User: The target is a cupin domain-containing protein from Bacteroidota: MKALGIISLLLSLISLQSSGQTAKSFDPAALPKGNKAPESYFKGNVWVYPLAQDSLAYWSIAKVTFEAGAHSNWHTHSGKQVLVITEGTGYLKEHGKSLQILKKGDVVTIQPGVKHWHGATPESGFVQVVMNPEIKNGVVTWLERVSDEEYQSKE

The starting minibinder is: MKRKRYKLIIEADGEVLEFYFGDDGDSMSLDLKDLDDGEIEISMTQRDKNGKIKEDKTVKPKKPIRISVEEVEE

Predicted starting complex, target first:
Amino acid sequence: MKALGIISLLLSLISLQSSGQTAKSFDPAALPKGNKAPESYFKGNVWVYPLAQDSLAYWSIAKVTFEAGAHSNWHTHSGKQVLVITEGTGYLKEHGKSLQILKKGDVVTIQPGVKHWHGATPESGFVQVVMNPEIKNGVVTWLERVSDEEYQSKE
Amino acid sequence: MKRKRYKLIIEADGEVLEFYFGDDGDSMSLDLKDLDDGEIEISMTQRDKNGKIKEDKTVKPKKPIRISVEEVEE
Repeated sequence: MKALGIISLLLSLISLQSSGQTAKSFDPAALPKGNKAPESYFKGNVWVYPLAQDSLAYWSIAKVTFEAGAHSNWHTHSGKQVLVITEGTGYLKEHGKSLQILKKGDVVTIQPGVKHWHGATPESGFVQVVMNPEIKNGVVTWLERVSDEEYQSKE
Repeated sequence: MKRKRYKLIIEADGEVLEFYFGDDGDSMSLDLKDLDDGEIEISMTQRDKNGKIKEDKTVKPKKPIRISVEEVEE
């Protein structure tokens, strides 16, 4: 093992500089929950931890944690939204489609303008990495609250 | 090398896919689609500041995937 390689690994492990590059990775499982999301747009406790945002490229990436039973209002996005499920079990409901159950490792891309909601099941928390690669025209348009009947219908 | 502040890393099927984005005037679009056969379609399009395609890539690795984001030294 080269001495330079060993030094780079050690520096990376202590979060200092490495040989030519120091990168700080964001492992979603190791990150805190972040800030509580506004109750006007969610039922239950939802937490958002920003991972990346680039105003010039109009990108954002965040870890979003839904506690059991928590879910969003109906909403749309002006660009695509990509979800990667990192923990737990949750729902995605797109208007006009059957409810989807999402589990760790699942991915979904929601197309621009598609009305949807997502959240945790009543029994399990739900953690997702949310990527919004095209936010030039705004990130989200919030719509009506999802009723308890809709949430519990699993339809 | 333009300023790329972030590296999106998708690990799947023994492969590591790296996508860079940041303050360089370029834009990047990403689409992940479950293909119902155990594969995920990953599509990436990078455009310059005028919207012209610089790179357009599609791969179909098998599940599962892992995703992470790293800050890149400026």

All structures and binding effects here are computed by a model, not measured.

The first round mutates the binder with Asp23Glu. What happens?

Model: Loop residue Asp23 only grazes target Leu56. The modelled interface improves, making this the baseline. Glu23 has no consistent target contact, so contacts do not explain the gain.

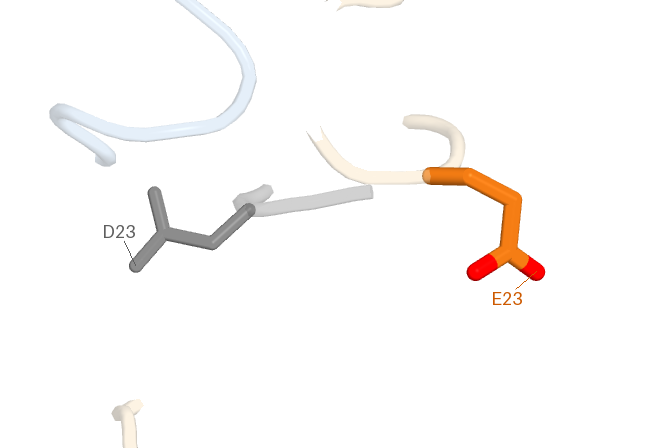
Asp23Glu, with the old side chain gray and the new orange; target residues, otherwise blue, are too distant to appear. The close-ups each come from a single predicted structure, whose polar contacts are dashed; some don't hold up in repeat predictions, and the text doesn't count them.

User: What about Leu30Ile?

Model: Leu30, on strand 3, rests against target Met131 and Pro133. The mutation is predicted to destabilize the complex greatly and is dropped. No reliable pose emerges; isoleucine's earlier branching may fit this hydrophobic patch less well.

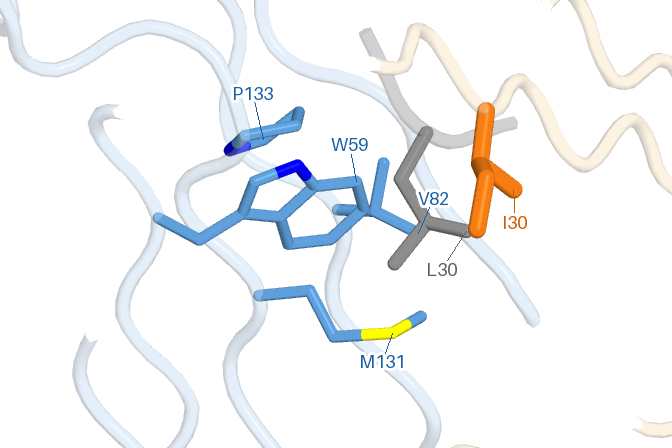
Leu30Ile beside target Trp59, Val82, Met131 and Pro133.

User: And Lys33Glu + Val69Ala?

Model: Lys33 on strand 3 brushes target Val107, while Val69 on strand 6 meets target Ile61. The pair is far inferior by the score and is discarded. Its placement is uncertain. Alanine may leave a cavity, but neither mutation is isolated.

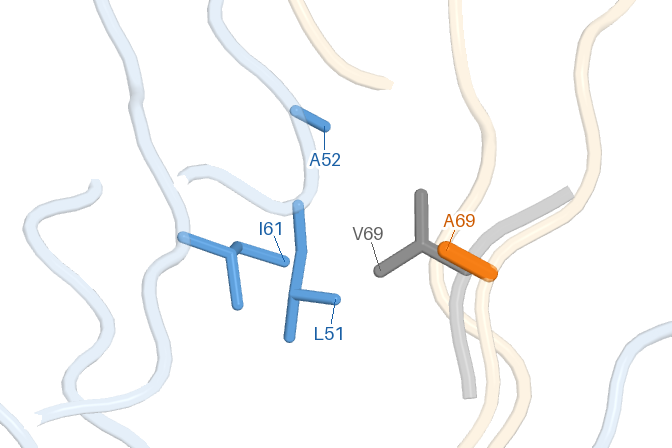
Val69Ala overlaid on the baseline pose, near target Leu51, Ala52 and Ile61.

User: How does Asp34Trp + Ser68Ala + Glu70Ile fare?

Model: Asp34 on strand 3 hydrogen-bonds to target Val107's backbone, near acidic Asp106. On strand 6, Ser68 and Glu70 touch target Phe26 and Lys24. The modelled interface deteriorates sharply, so the baseline stands. There is no dependable pose, though bulky tryptophan plausibly disrupts the hydrogen bond.

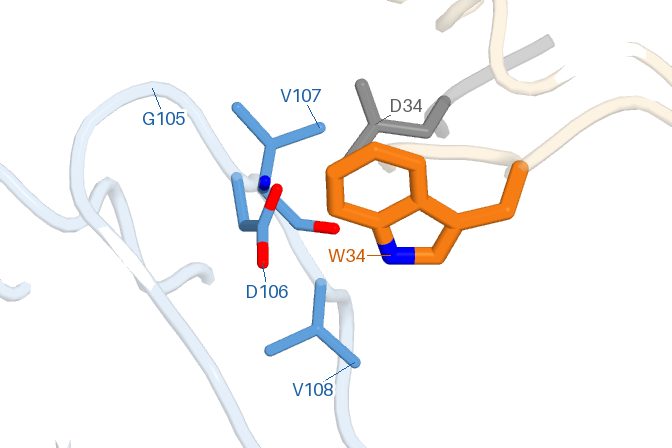
Asp34Trp overlaid on the baseline pose, near target Asp106 and Val107.

User: What does Gly22Pro + Asp34Asn do?

Model: Loop residue Gly22 skims target Ala57, and Asp34 still neighbors target Asp106. This pair is predicted to stabilize the complex and is kept. Pro22 lies against target Trp59, Asn34 preserves the hydrogen bond, and binder Ile67 reaches target Val129. Added packing and relief of charge repulsion could both contribute.

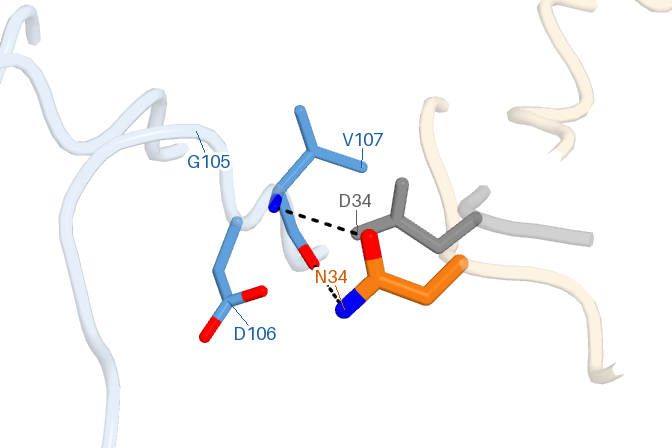
Asp34Asn beside target Gly105, Asp106 and Val107.

User: Next, Phe21Leu + Val72Ile?

Model: Loop residue Phe21 contacts target Trp59 and Ile61; Val72 on strand 6 has no regular partner. The modelled interface improves, and both mutations join the baseline. Leu21 retains Trp59, while Ile72 stays free. Binder Pro22, Gly25 and Ser29 gain hydrogen bonds to target Trp59, Leu56 and Glu134, respectively, perhaps because a smaller side chain lets the loop settle.

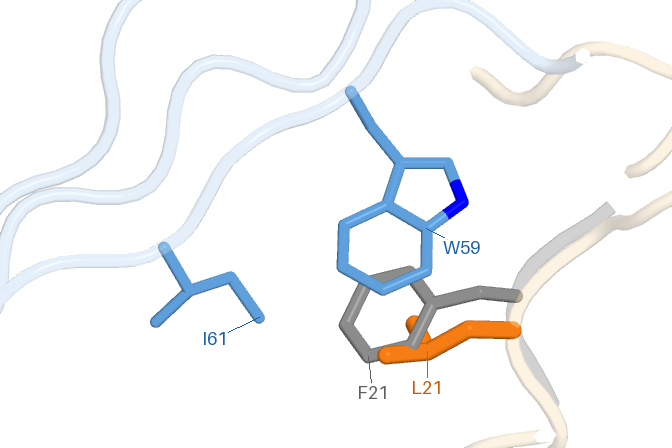
Phe21Leu beside target Trp59 and Ile61.

User: What follows from Asn34Leu + Val69Met + Glu73Leu?

Model: Asn34 bonds to target Val107. Val69 pairs backbones with target Phe26 and nestles among Phe26, Leu51 and Ile61, while Glu73, further along, is unengaged. By the score, the variant is far inferior, and it is dropped. No trustworthy pose results. Leucine cannot make asparagine's side-chain hydrogen bond, and methionine may crowd valine's site.

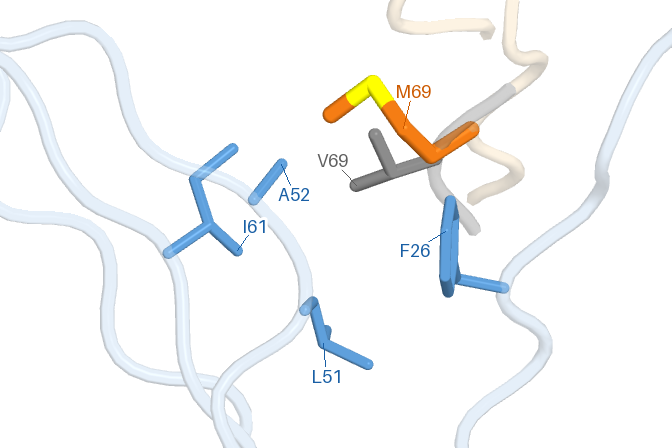
Val69Met overlaid on the baseline pose, near target Phe26, Leu51 and Ile61.

User: And Leu30Ile + Lys33Glu?

Model: Leu30 now touches target Val82, Met131 and Pro133; Lys33 grazes target Val107. The modelled interface deteriorates, so neither is kept. Glu33 remains peripheral, but Ile30 loses Val82, and backbone bonds to target Leu56 and Phe26 disappear. Together with round two, this suggests leucine's shape matters.

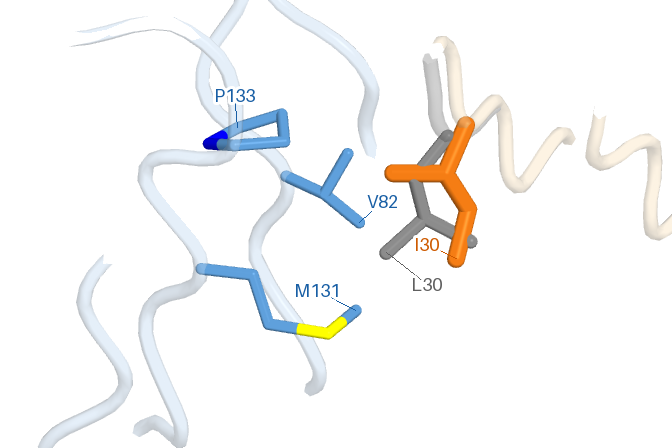
Leu30Ile beside target Val82, Met131 and Pro133.

User: How about Leu21Asp + Asn34Tyr + Val69Met?

Model: The original residues engage target Trp59, Val107 and the Phe26 patch, respectively. These mutations are predicted to destabilize the complex severely and are discarded. The binder cannot be placed reliably. Charge against Trp59, a lost hydrogen bond and crowding are all possible causes.

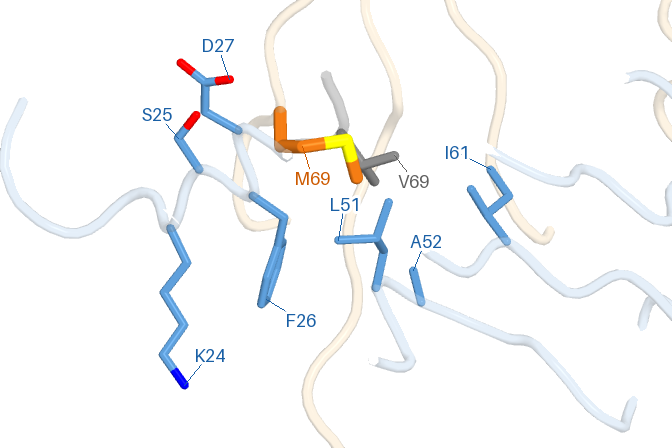
Val69Met overlaid on the baseline pose, near target Phe26, Leu51, Ala52 and Ile61.

User: What happens with Tyr6Leu + Ile40Met + Val69Tyr?

Model: Tyr6 on strand 1 covers target Ala52 and Trp59, Ile40 on strand 4 meets target Val107, and Val69 occupies the target's Phe26 patch. The modelled interface deteriorates greatly; the baseline holds. Leu6 touches target Asp54, Met40 keeps Val107, and Tyr69 hydrogen-bonds to target Leu51 but leaves Ile61. Binder Pro22 also loses Trp59, suggesting that the altered sizes unsettle the loop.

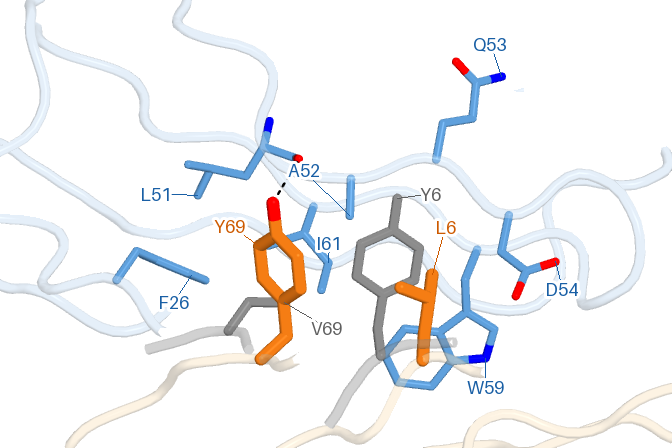
Val69Tyr and Tyr6Leu among target Phe26, Leu51, Ala52, Asp54 and Trp59.

User: And Lys4Arg + Lys33Ala?

Model: Lys4 on strand 1 has no lasting contact, and Lys33 hardly reaches target Val107. The result is inferior by the score and is set aside. Both replacements remain similarly detached, and binder Glu70 gains target Ser25, leaving the decline unexplained.

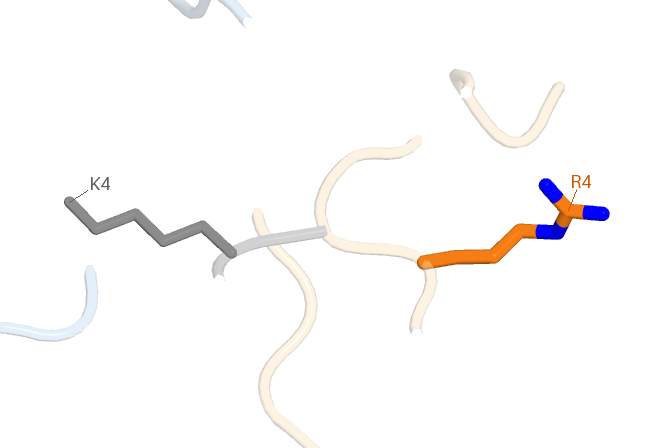
Lys4Arg, with no target residue close enough to draw.

User: What does Val16Lys do?

Model: Val16 on strand 2 makes no persistent target contact. The modelled interface is essentially unchanged by the score, and the baseline stays. Lys16 is also unengaged, which probably explains the tolerance, although binder Ser29 loses its bond to target Glu134.

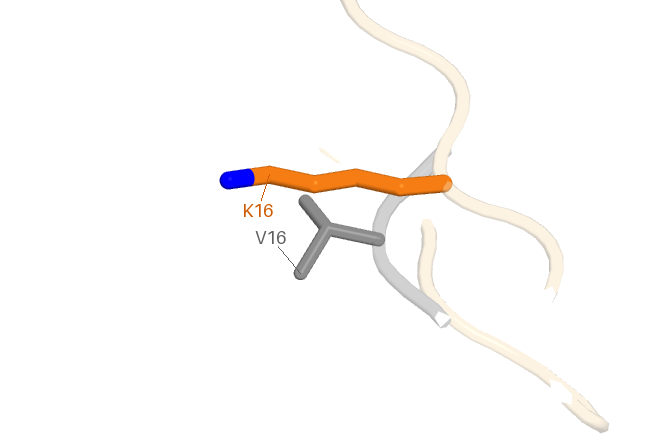
Val16Lys, with no target residue within drawing range.

User: How does Leu8Tyr + Glu23Asp + Ile67Leu fare?

Model: Leu8 on strand 1 touches target Met131, Glu23 skims target Asp54 and Ala57, and Ile67 on strand 6 contacts target Val84, Val129 and Met131. Far inferior by the score, this variant is dropped. The pose shifts: Tyr8 meets target Ile61, Leu67 trades Val84 for target Pro28, and Asp23 stays marginal. Reshaping the hydrophobic face probably displaces the binder.

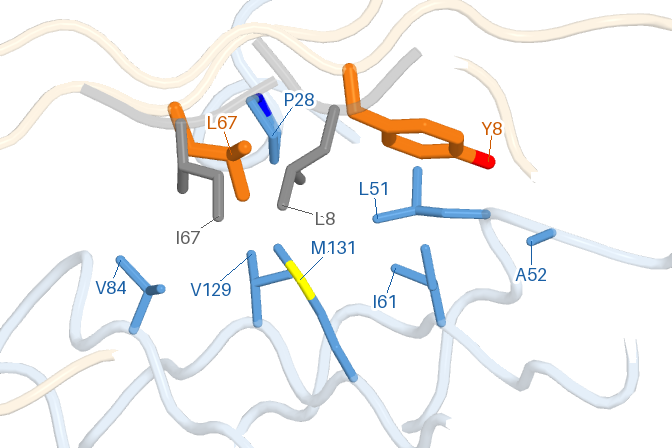
Ile67Leu and Leu8Tyr among target Pro28, Ile61, Val84, Val129 and Met131.

User: Next, Tyr6Ser + Arg66His?

Model: Tyr6 lies on target Ala52 and Trp59; Arg66 on strand 6 forms a salt bridge with target Asp27. The variant is about level by the score and is not adopted. Those contacts largely vanish, but binder Leu8, Met28 and Leu30 engage Trp59, possibly compensating.

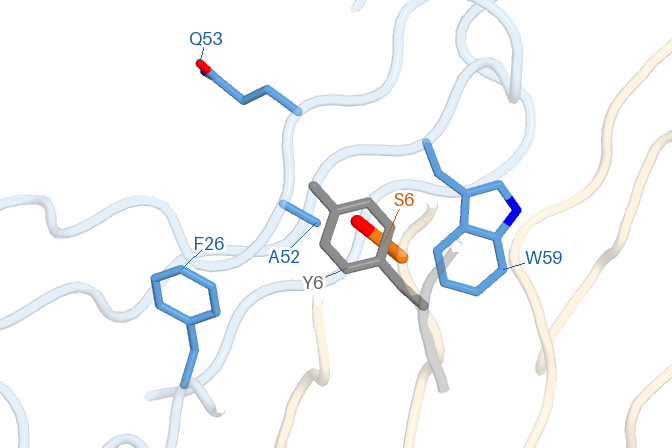
Tyr6Ser near target Phe26, Ala52, Gln53 and Trp59.

User: What about Asp26Phe + Glu71Gly?

Model: Loop residue Asp26 brushes target Ala57, while Glu71 on strand 6 pairs backbones with target Lys24. The modelled interface deteriorates steeply, and the pair is rejected. No pose is convincing. Flexible glycine may loosen the strand pairing, though phenylalanine could also be responsible.

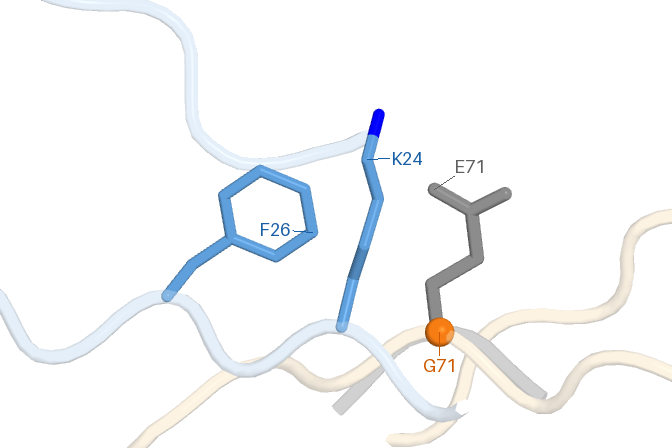
Glu71Gly overlaid on the baseline pose, near target Lys24 and Phe26.

User: And Gly25Ile + Ile40Tyr?

Model: Loop residue Gly25 shares a backbone hydrogen bond with target Leu56, and Ile40 leans on target Val107. The pair is predicted to destabilize the complex heavily, so the baseline remains. The arrangement is uncertain; isoleucine might strain the turn, or tyrosine might be too large.

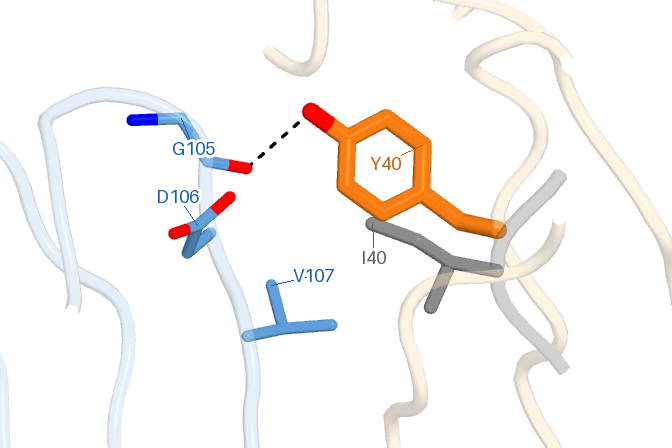
Ile40Tyr near target Gly105, Asp106 and Val107.

User: What comes of Asp24Tyr + Lys33Glu + Pro61Met?

Model: Loop residue Asp24 grazes target Asp54 and Leu56, Lys33 grazes target Val107, and Pro61 on strand 5 lacks a steady partner. Superior by the score, this becomes the baseline. Tyr24 rests on Leu56, while Glu33 and Met61 add no contacts. Binder Lys63 and Pro64 reach target Gly105, although binder Gly25 loses its backbone bond. Aromatic packing may help, but the credit cannot be separated.

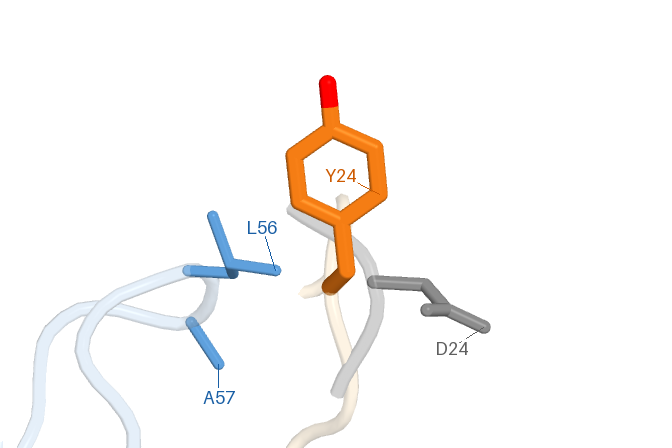
Asp24Tyr beside target Leu56 and Ala57.

User: How about Ile40Val?

Model: Ile40 sits against target Val107. By the score, little changes, so isoleucine stays. Val40 holds the same contact, and binder Ile65 replaces Pro64 against Val107, suggesting that slight shortening is easily accommodated.

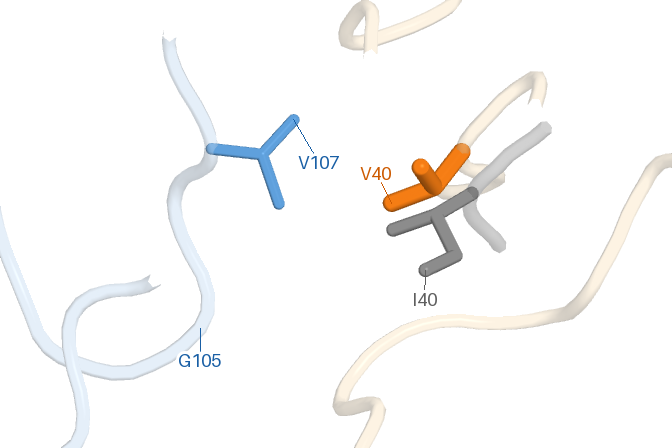
Ile40Val beside target Gly105 and Val107.

User: And Pro22Tyr + Asp31Ser?

Model: Pro22 holds target Trp59 through packing and a backbone hydrogen bond; Asp31 on strand 3 forms a salt bridge with target Lys80. The modelled interface deteriorates sharply, and neither is kept. Tyr22 moves to target Ala57, Ser31 meets target Thr109, and binder Tyr6 and Tyr24 lose packing. Giving up either original interaction could explain this.

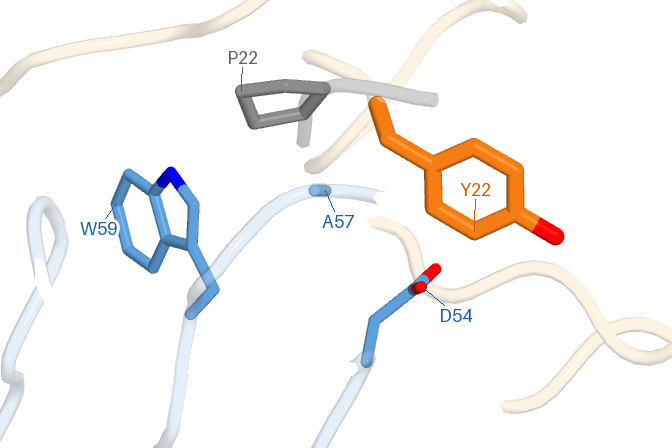
Pro22Tyr near target Asp54, Ala57 and Trp59.

User: Which design is best overall, and what does this target want?

Model: The round-seventeen baseline is far superior to the start by the score, with a confidently predicted interface. It carries Phe21Leu + Gly22Pro + Asp23Glu + Asp24Tyr + Lys33Glu + Asp34Asn + Pro61Met + Val72Ile.

Its sequence is: MKRKRYKLIIEADGEVLEFYLPEYGDSMSLDLENLDDGEIEISMTQRDKNGKIKEDKTVKMKKPIRISVEEIEE

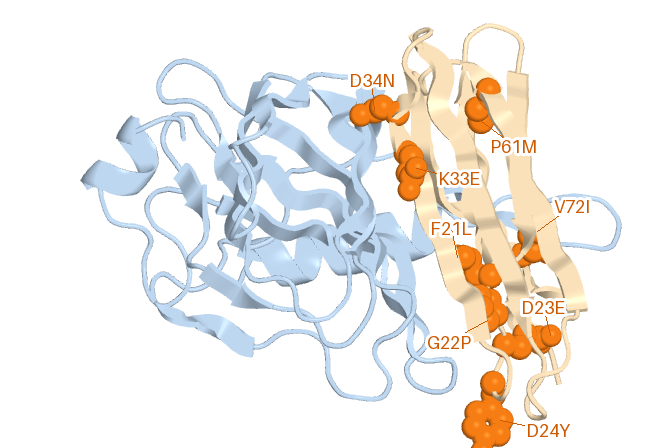
The final complex, with the target pale blue, the binder pale orange and mutated side chains as orange spheres.

The predictions favor a closely fitted aliphatic center: binder Leu8, Leu30, Leu32 and Ile67 over target Val82, Val84, Val107 and Met131, with binder Val69 against target Leu51 and Ile61. Isoleucine or valine serves at binder position 40. In the binder's loop, Leu21 and Pro22 cover target Trp59, and Tyr24 covers target Leu56.

Around that center, they favor neutral Asn34 bonding to target Val107's backbone, acidic Asp31 facing target Lys80, and a binder strand whose Val69, Glu71 and Glu73 pair with target Phe26, Lys24 and Thr22.

They argue directly against isoleucine at binder position 30. More tentatively, since these mutations come in combinations, they disfavor resizing Val69, placing bulky residues at 34 or tyrosine at 8, 22 or 40, and putting glycine in the pairing strand.